Researcher: Which surface does this nanobody cover on its target, a Par3/HAL N-terminal domain-containing protein from Pelagomonadales?

The target, possibly a single domain, is: MLDVVVRDKCIKVSCGAATQRVKWLGHVGIARYDDKTYQGWKQLGVPTKITKADGVELDPGAVVREVLNDGDTVYVSHSLEPQDAERQD

The starting nanobody is: QVQLVESGGGLVQPGGSLRLSCAASGFTISRYTMAWFRQAPGKEREGVSWLFPSGDSTTYVDSVKDRFTISRHNANNTVYLQMNMLKPEDTAIYYCAALRPGYDPLLLEGYAYWGQGTQVTVSS

Backbone model:
Amino acid sequence: MLDVVVRDKCIKVSCGAATQRVKWLGHVGIARYDDKTYQGWKQLGVPTKITKADGVELDPGAVVREVLNDGDTVYVSHSLEPQDAERQD
Amino acid sequence: QVQLVESGGGLVQPGGSLRLSCAASGFTISRYTMAWFRQAPGKEREGVSWLFPSGDSTTYVDSVKDRFTISRHNANNTVYLQMNMLKPEDTAIYYCAALRPGYDPLLLEGYAYWGQGTQVTVSS
């Protein structure tokens, strides 16, 4: 179980054997940022950077179990800002 | 008027514990991401712990994980930071802050309200 933080929301994500790539956490977090539709990419676009709390950047291609432990937190940056981007073209 | 007032700082020996309090007025803390930051002499203010709305999810910077616990008491509109196994490296002024809704919790400019700070000193 990992915490995925997108803006002011903390989203708990279950990874199973944690064989997914780090970029997958970014996509899941952005999608679930909209907790009513699970289509958060409409507001936020795509993940652009995934970091630890201290700002250390994770490789989006890395395998989750190799770089993260159960109970860890990641912070997801996104390509669109809600005020400036009302849809993705 | 929104106000955040920290208390509970002091001098403590290494390995000791302190509990910081942040009393809020003028808004309901349960609707906001609340955070503790700290600033050591000569260093930049850094995030320590975050308490998210709804579900009471909590996060920590790695250096304090498993030693510090952020919590809140809604009836008193107060946020707490329980600090255990304190180290000299934890010496700093600790600030309570409230994040503007929808802002990035890691960026200082997203925080609308700050307390005045409370000093924590960990020394023999």

Modeller: It covers strands bearing the target's V5, C10, T73 and Y75, and loops bearing R7, D8, K52, A53 and D72. Numbering is sequential along each chain, without an antibody scheme. All structures and binding effects here are computed, not measured, and reflect how a structure prediction model judges the interface.

Researcher: The first step swaps the binder's S to K at position 54, in CDR2. Is that a poorer binder?

Modeller: No, it is predicted to be better. Serine makes no lasting contact, whereas the longer, positive lysine forms a salt bridge with the target's D35, which probably explains the gain. This becomes the working design.

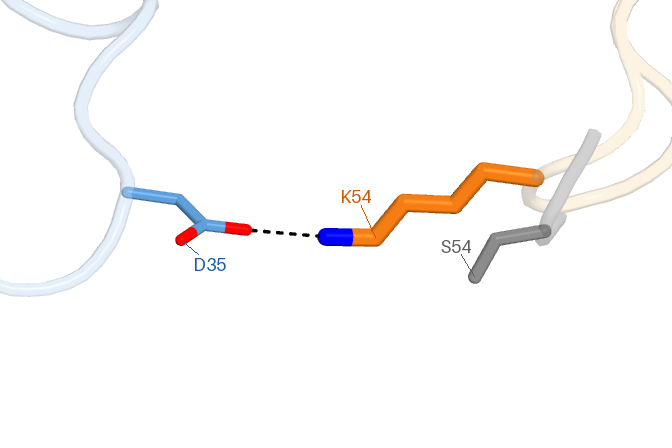
S to K at position 54 beside target D35, with the old side chain gray, the new one orange and target residues blue. Only one of the repeated predictions is pictured each time, with dashes for its possible hydrogen bonds; the text follows the consensus of the predictions, so the two can differ.

Researcher: Hypothetically, would S to L at position 57, L to Y at 99 and Y to L at 103 make binding worse or better?

Modeller: Far worse, by prediction. S57 rests on the target's C10, while in CDR3, L99 lies against target D8 and Y103 hydrogen-bonds to it, backbone to backbone. The variant has no reliable placement, so no swap can be singled out.

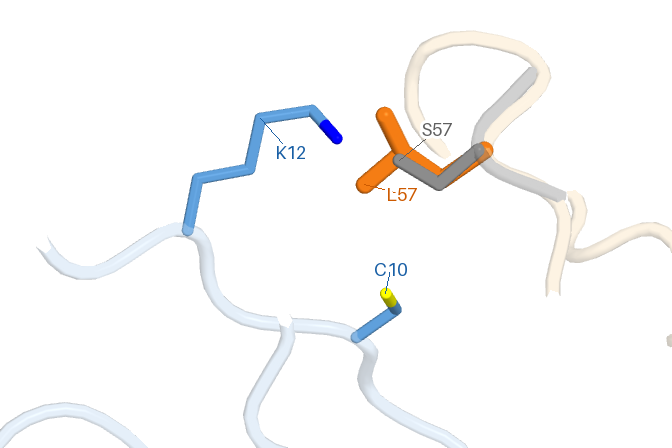
S to L at position 57, overlaid on the earlier pose, with target C10 and K12.

Researcher: Might L to R at position 106 be expected to bind more poorly?

Modeller: Yes, much poorer binding is expected. This CDR3 leucine sits against the target's A53 and Y75. Arginine keeps Y75 and adds hydrogen bonds to T51 and S77, but loses A53. The nonpolar fit seems worth more than the new bonds.

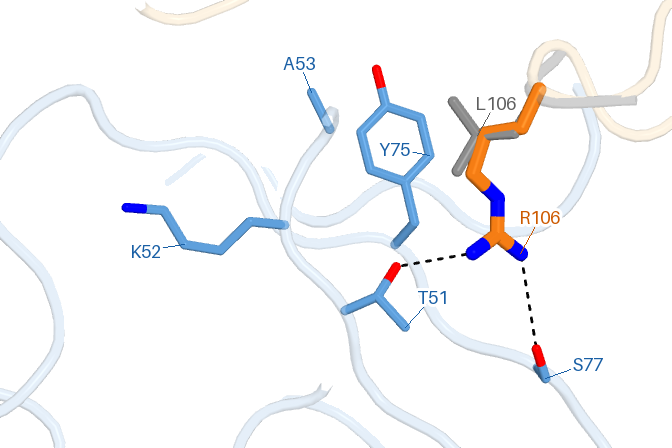
L to R at position 106, with target T51, A53, Y75 and S77.

Researcher: What is the net effect of K to E at position 54 with G to I at 102?

Modeller: A large predicted loss, with no dependable pose. Glutamate puts a negative charge where lysine pairs with the target's D35. Isoleucine adds a branched side chain where the glycine backbone hydrogen-bonds to target R7 and D8. Either could be responsible.

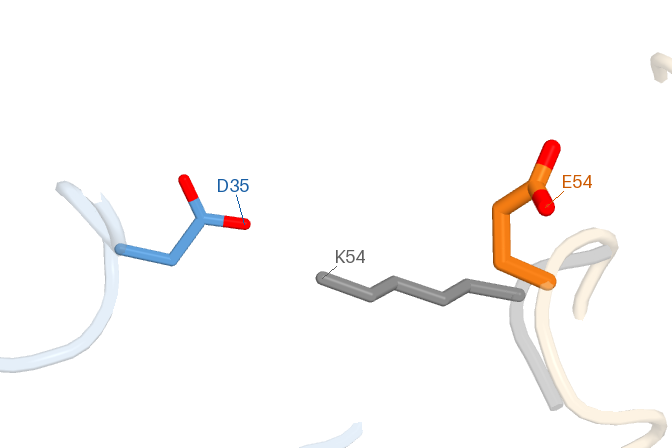
K to E at position 54, overlaid on the earlier pose, with target D35.

Researcher: Does L to I at position 99 with Y to H at 103 give a poorer binder?

Modeller: Yes, a far poorer one in the model, which cannot place it with confidence. Both original residues meet the target's D8. Isoleucine branches closer to the backbone and histidine is smaller than tyrosine, so either might unsettle CDR3.

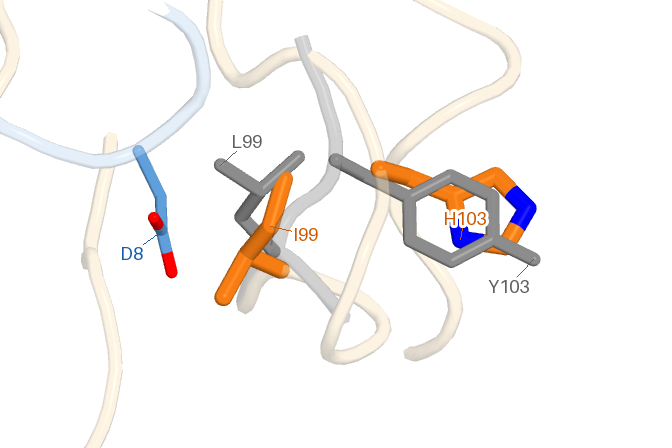
L to I at position 99 and Y to H at 103, overlaid on the earlier pose, with target D8.

Researcher: Would F to D at position 52 and Y to F at 103 worsen or improve binding?

Modeller: They are predicted to worsen it greatly, leaving the pose uncertain. In CDR2, F52 covers the target's V5, D8 and C10. Aspartate removes that ring and brings like charge toward D8. That looks harsher than losing a hydroxyl at 103, but the effects are not separated.

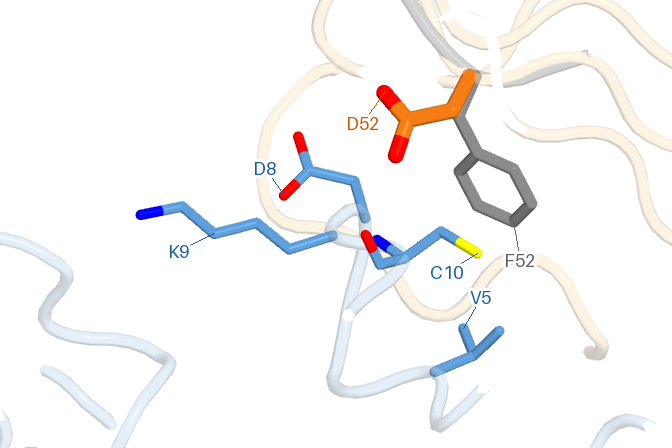
F to D at position 52, overlaid on the earlier pose, with target V5, D8 and C10.

Researcher: Might F to Y at position 52, L to D at 99 and L to R at 106 weaken binding?

Modeller: Yes, it should be much weaker, and no clear pose emerges. R106 is already costly alone, and D99 would put an acid beside the target's D8. Whether position 52 tolerates tyrosine stays open.

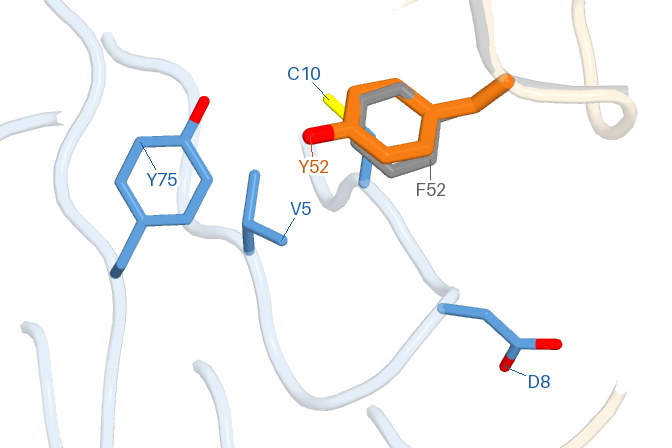
F to Y at position 52, overlaid on the earlier pose, with target V5, D8, C10 and Y75.

Researcher: What comes of T to E at position 33, T to I at 59 and L to K at 106?

Modeller: A steep computed loss, without a trustworthy pose. In CDR1, T33 grazes the target's D8, which glutamate could repel. In CDR2, T59 rests on target T73 and hydrogen-bonds to Y75, a bond isoleucine's side chain cannot make. Lysine puts charge on a largely nonpolar contact. All three are suspects.

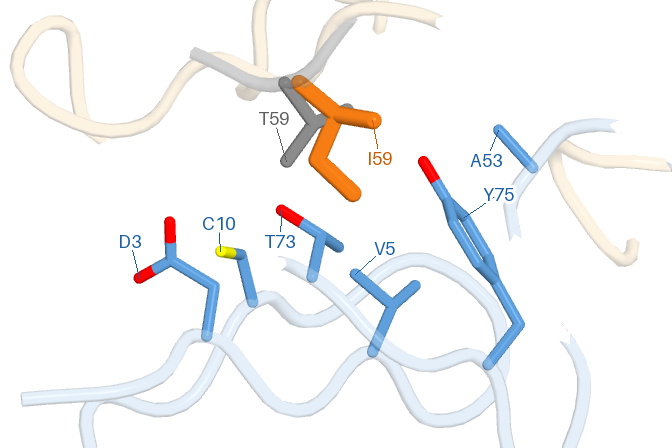
T to I at position 59, overlaid on the earlier pose, with target T73 and Y75.

Researcher: Is the binder poorer with P to K at position 101 and Y to Q at 103?

Modeller: Yes, it is modelled as far poorer. Like proline, K101 only brushes the target's D8, now also Q88, and Q103 keeps the backbone bond to D8. These contacts don't explain the drop, though either lost ring might help shape CDR3.

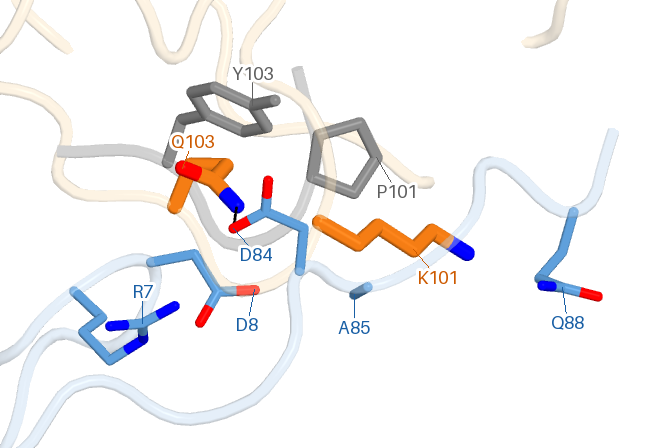
P to K at position 101 and Y to Q at 103, with target D8 and Q88.

Researcher: Hypothetically, do T to H at position 33, Y to R at 103 and L to I at 106 hurt or help?

Modeller: They hurt badly in the prediction, and the binder has no settled position. The swaps alter two residues by the target's D8 and reshape the one against A53 and Y75, so the cause is unresolved.

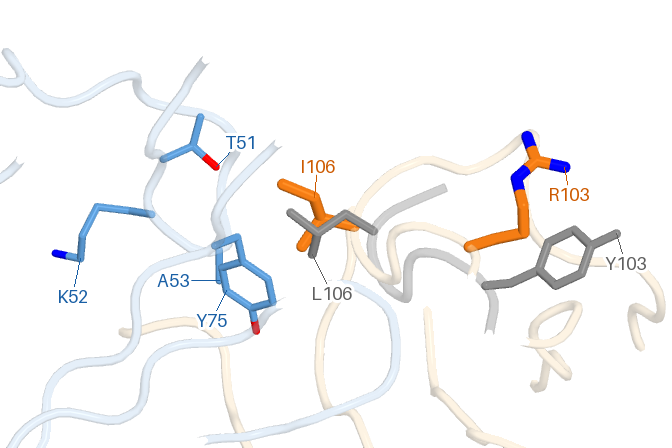
Y to R at position 103 and L to I at 106, with target A53 and Y75.

Researcher: Should we expect poorer binding from L to G at position 99 alone?

Modeller: Yes, much poorer binding is predicted. Glycine loses the contact with the target's D8, and the binder's Y103 also loses its backbone bond to that residue. This suggests leucine both touches the target and braces CDR3.

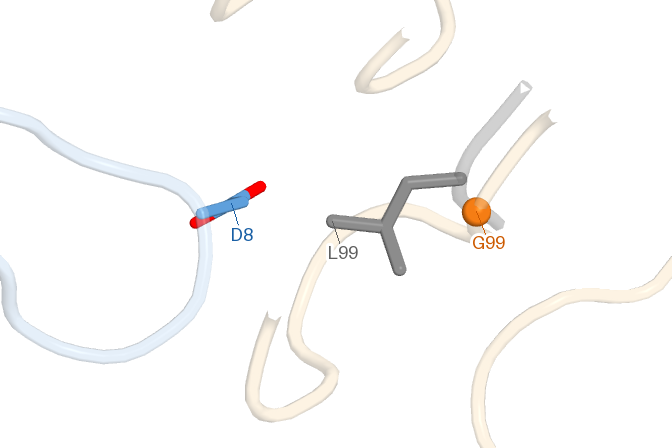
L to G at position 99, with target D8.

Researcher: What is the net effect of T to S at position 59 and L to M at 99?

Modeller: A large loss is predicted. S59 keeps its contacts with the target's T73 and Y75, and M99 still meets D8, yet the binder's Y103 again loses its backbone bond. That echo of the glycine swap hints that leucine's shape matters, though serine may contribute.

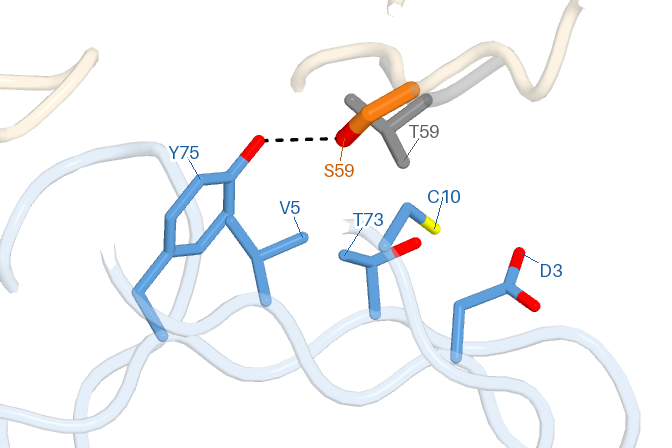
T to S at position 59, with target T73 and Y75.

Researcher: Do F to R at position 52 and T to M at 59 make a poorer binder?

Modeller: Yes, far poorer by prediction, with no credible pose. Arginine replaces the ring over the target's V5 and C10 with a flexible, charged chain, and methionine lacks a hydroxyl for target Y75. Either could undermine CDR2's fit.

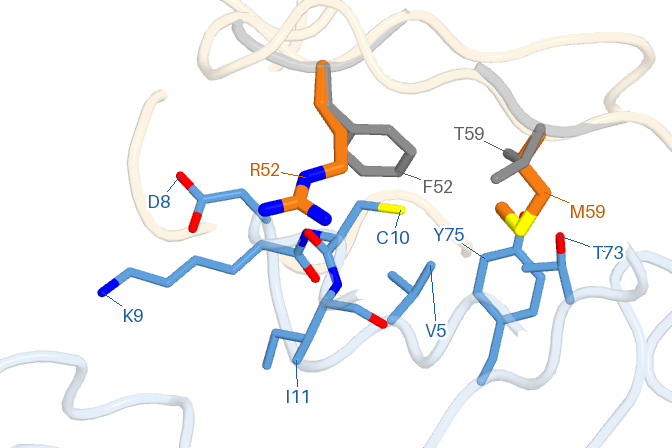
F to R at position 52 and T to M at 59, overlaid on the earlier pose, with target V5, C10 and Y75.

Researcher: Would Y to L at position 103 with L to I at 106 be worse or better?

Modeller: Much worse, the model suggests, and the pose is uncertain. The originals meet the target's D8, A53 and Y75. Both replacements are hydrophobic, so that property alone seems insufficient at one or both positions.

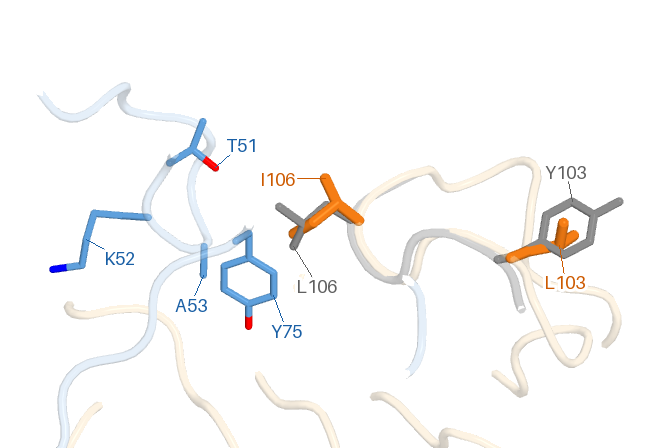
Y to L at position 103 and L to I at 106, with target A53 and Y75.

Researcher: Might F to I at position 52 and Y to D at 103 bind more poorly?

Modeller: Yes, a severe decline is expected, again without a firm placement. Isoleucine lacks the flat face that covers the target's V5 and C10, and aspartate brings negative charge near target D8. Their shares are unknown.

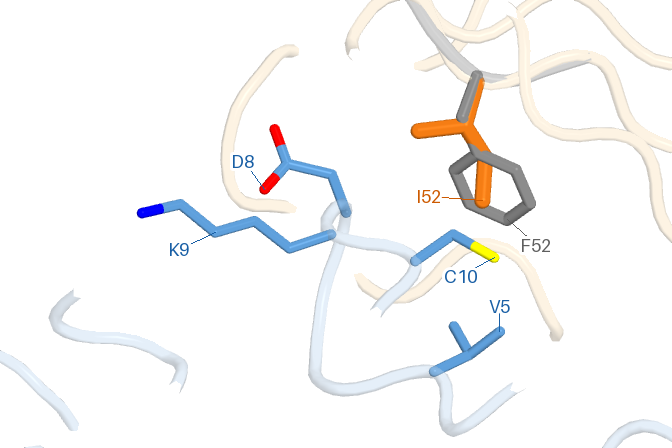
F to I at position 52, overlaid on the earlier pose, with target V5, D8 and C10.

Researcher: What is the net result of P to K at position 101 with G to Y at 102?

Modeller: A predicted gain. Y102 keeps glycine's backbone bonds to the target's R7 and D8, and adds a ring against R7, E86 and R87. K101 only skims target D8 and E86 through Q88. The added packing is a plausible cause, though neither swap is isolated. Both join K54 in the working design.

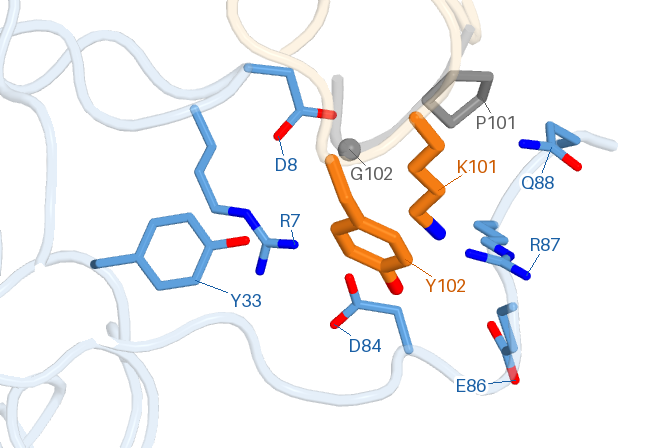
P to K at position 101 and G to Y at 102, with target R7, D8, E86 and R87.

Researcher: Is that design a poorer binder with just K to E at position 54?

Modeller: Yes, it is computed to be far poorer, with no reliable pose. Lysine's salt bridge to the target's D35 probably gives way to repulsion. With lysine ahead of both serine and glutamate, positive charge appears to suit this spot.

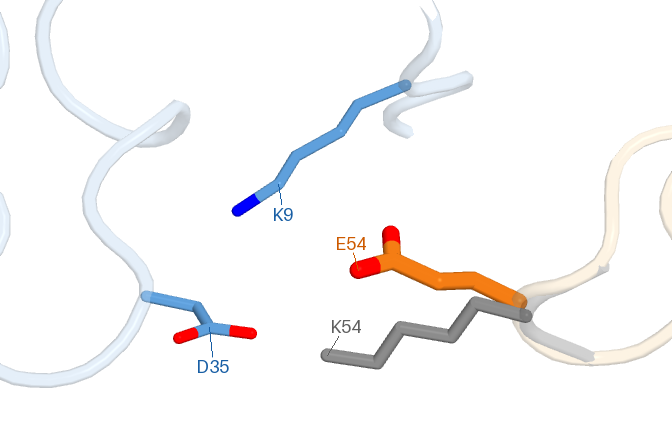
K to E at position 54, overlaid on the earlier pose, with target K9 and D35.

Researcher: Hypothetically, would T to V at position 33, D to N at 104 and E to R at 109 make binding worse or better?

Modeller: Better, by prediction. V33 rests against the target's D8, which threonine only grazes. D104 lightly touches target R7, and N104 also brushes Y75 and S77. Neither residue at 109 makes a stable contact. Closer packing or less negative charge may help, but no swap earns the credit alone. All three enter the working design.

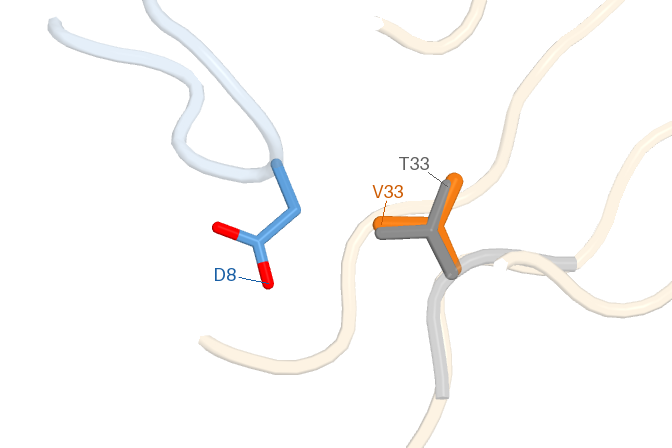
T to V at position 33, with target D8.

Researcher: Might P to R at position 105 with L to G at 106 weaken binding?

Modeller: Yes, far weaker binding is expected, with no convincing pose. P105 lies against the target's V5 and Y75, and L106 against A53 and Y75. The swaps strip out nonpolar contact and probably loosen the loop.

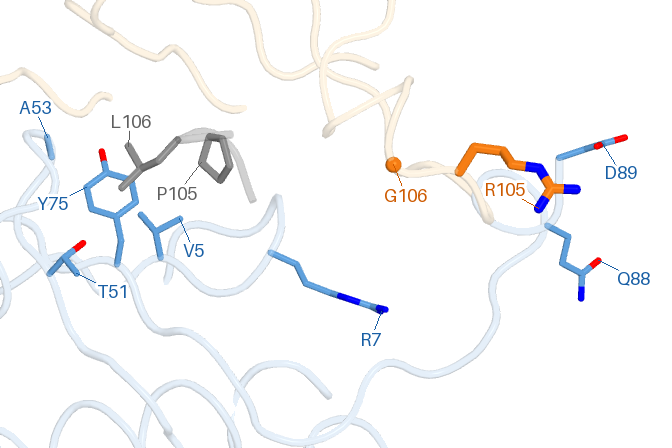
P to R at position 105 and L to G at 106, overlaid on the earlier pose, with target V5, A53 and Y75.

Researcher: Which design comes out best, and what does this target want?

Modeller: The one carrying V33, K54, K101, Y102, N104 and R109. It has a confidently modelled interface and is predicted to bind far better than the start.

Its sequence is: QVQLVESGGGLVQPGGSLRLSCAASGFTISRYVMAWFRQAPGKEREGVSWLFPKGDSTTYVDSVKDRFTISRHNANNTVYLQMNMLKPEDTAIYYCAALRKYYNPLLLRGYAYWGQGTQVTVSS

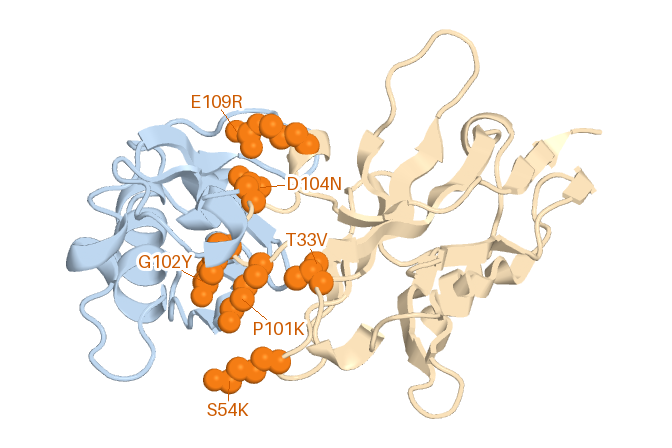
The final complex, with the target pale blue, the binder pale orange and side chains that differ from the start as orange spheres.

Modeller: The predictions favor a close fit around the target's D8, with the binder's V33 and L99 against it and backbone bonds from Y102 and Y103. In this design, Y102 also rests on target R7 and D84, and Y103 on R87. Every variant replacing Y103 fares badly, though always alongside other swaps.

Over the target's V5, C10, A53 and Y75, they favor aromatic or nonpolar side chains: the binder's W50, F52, P105 and L106, with T59 offering a hydroxyl to Y75. Charge belongs where it has a partner, as with binder K54 and target D35. The framework's D62 and K65, never varied, likewise pair with target K52 and D72.

They argue against an acid at binder position 54, removing the side chain at 99, and trading leucine at 106 for arginine, even when that adds hydrogen bonds.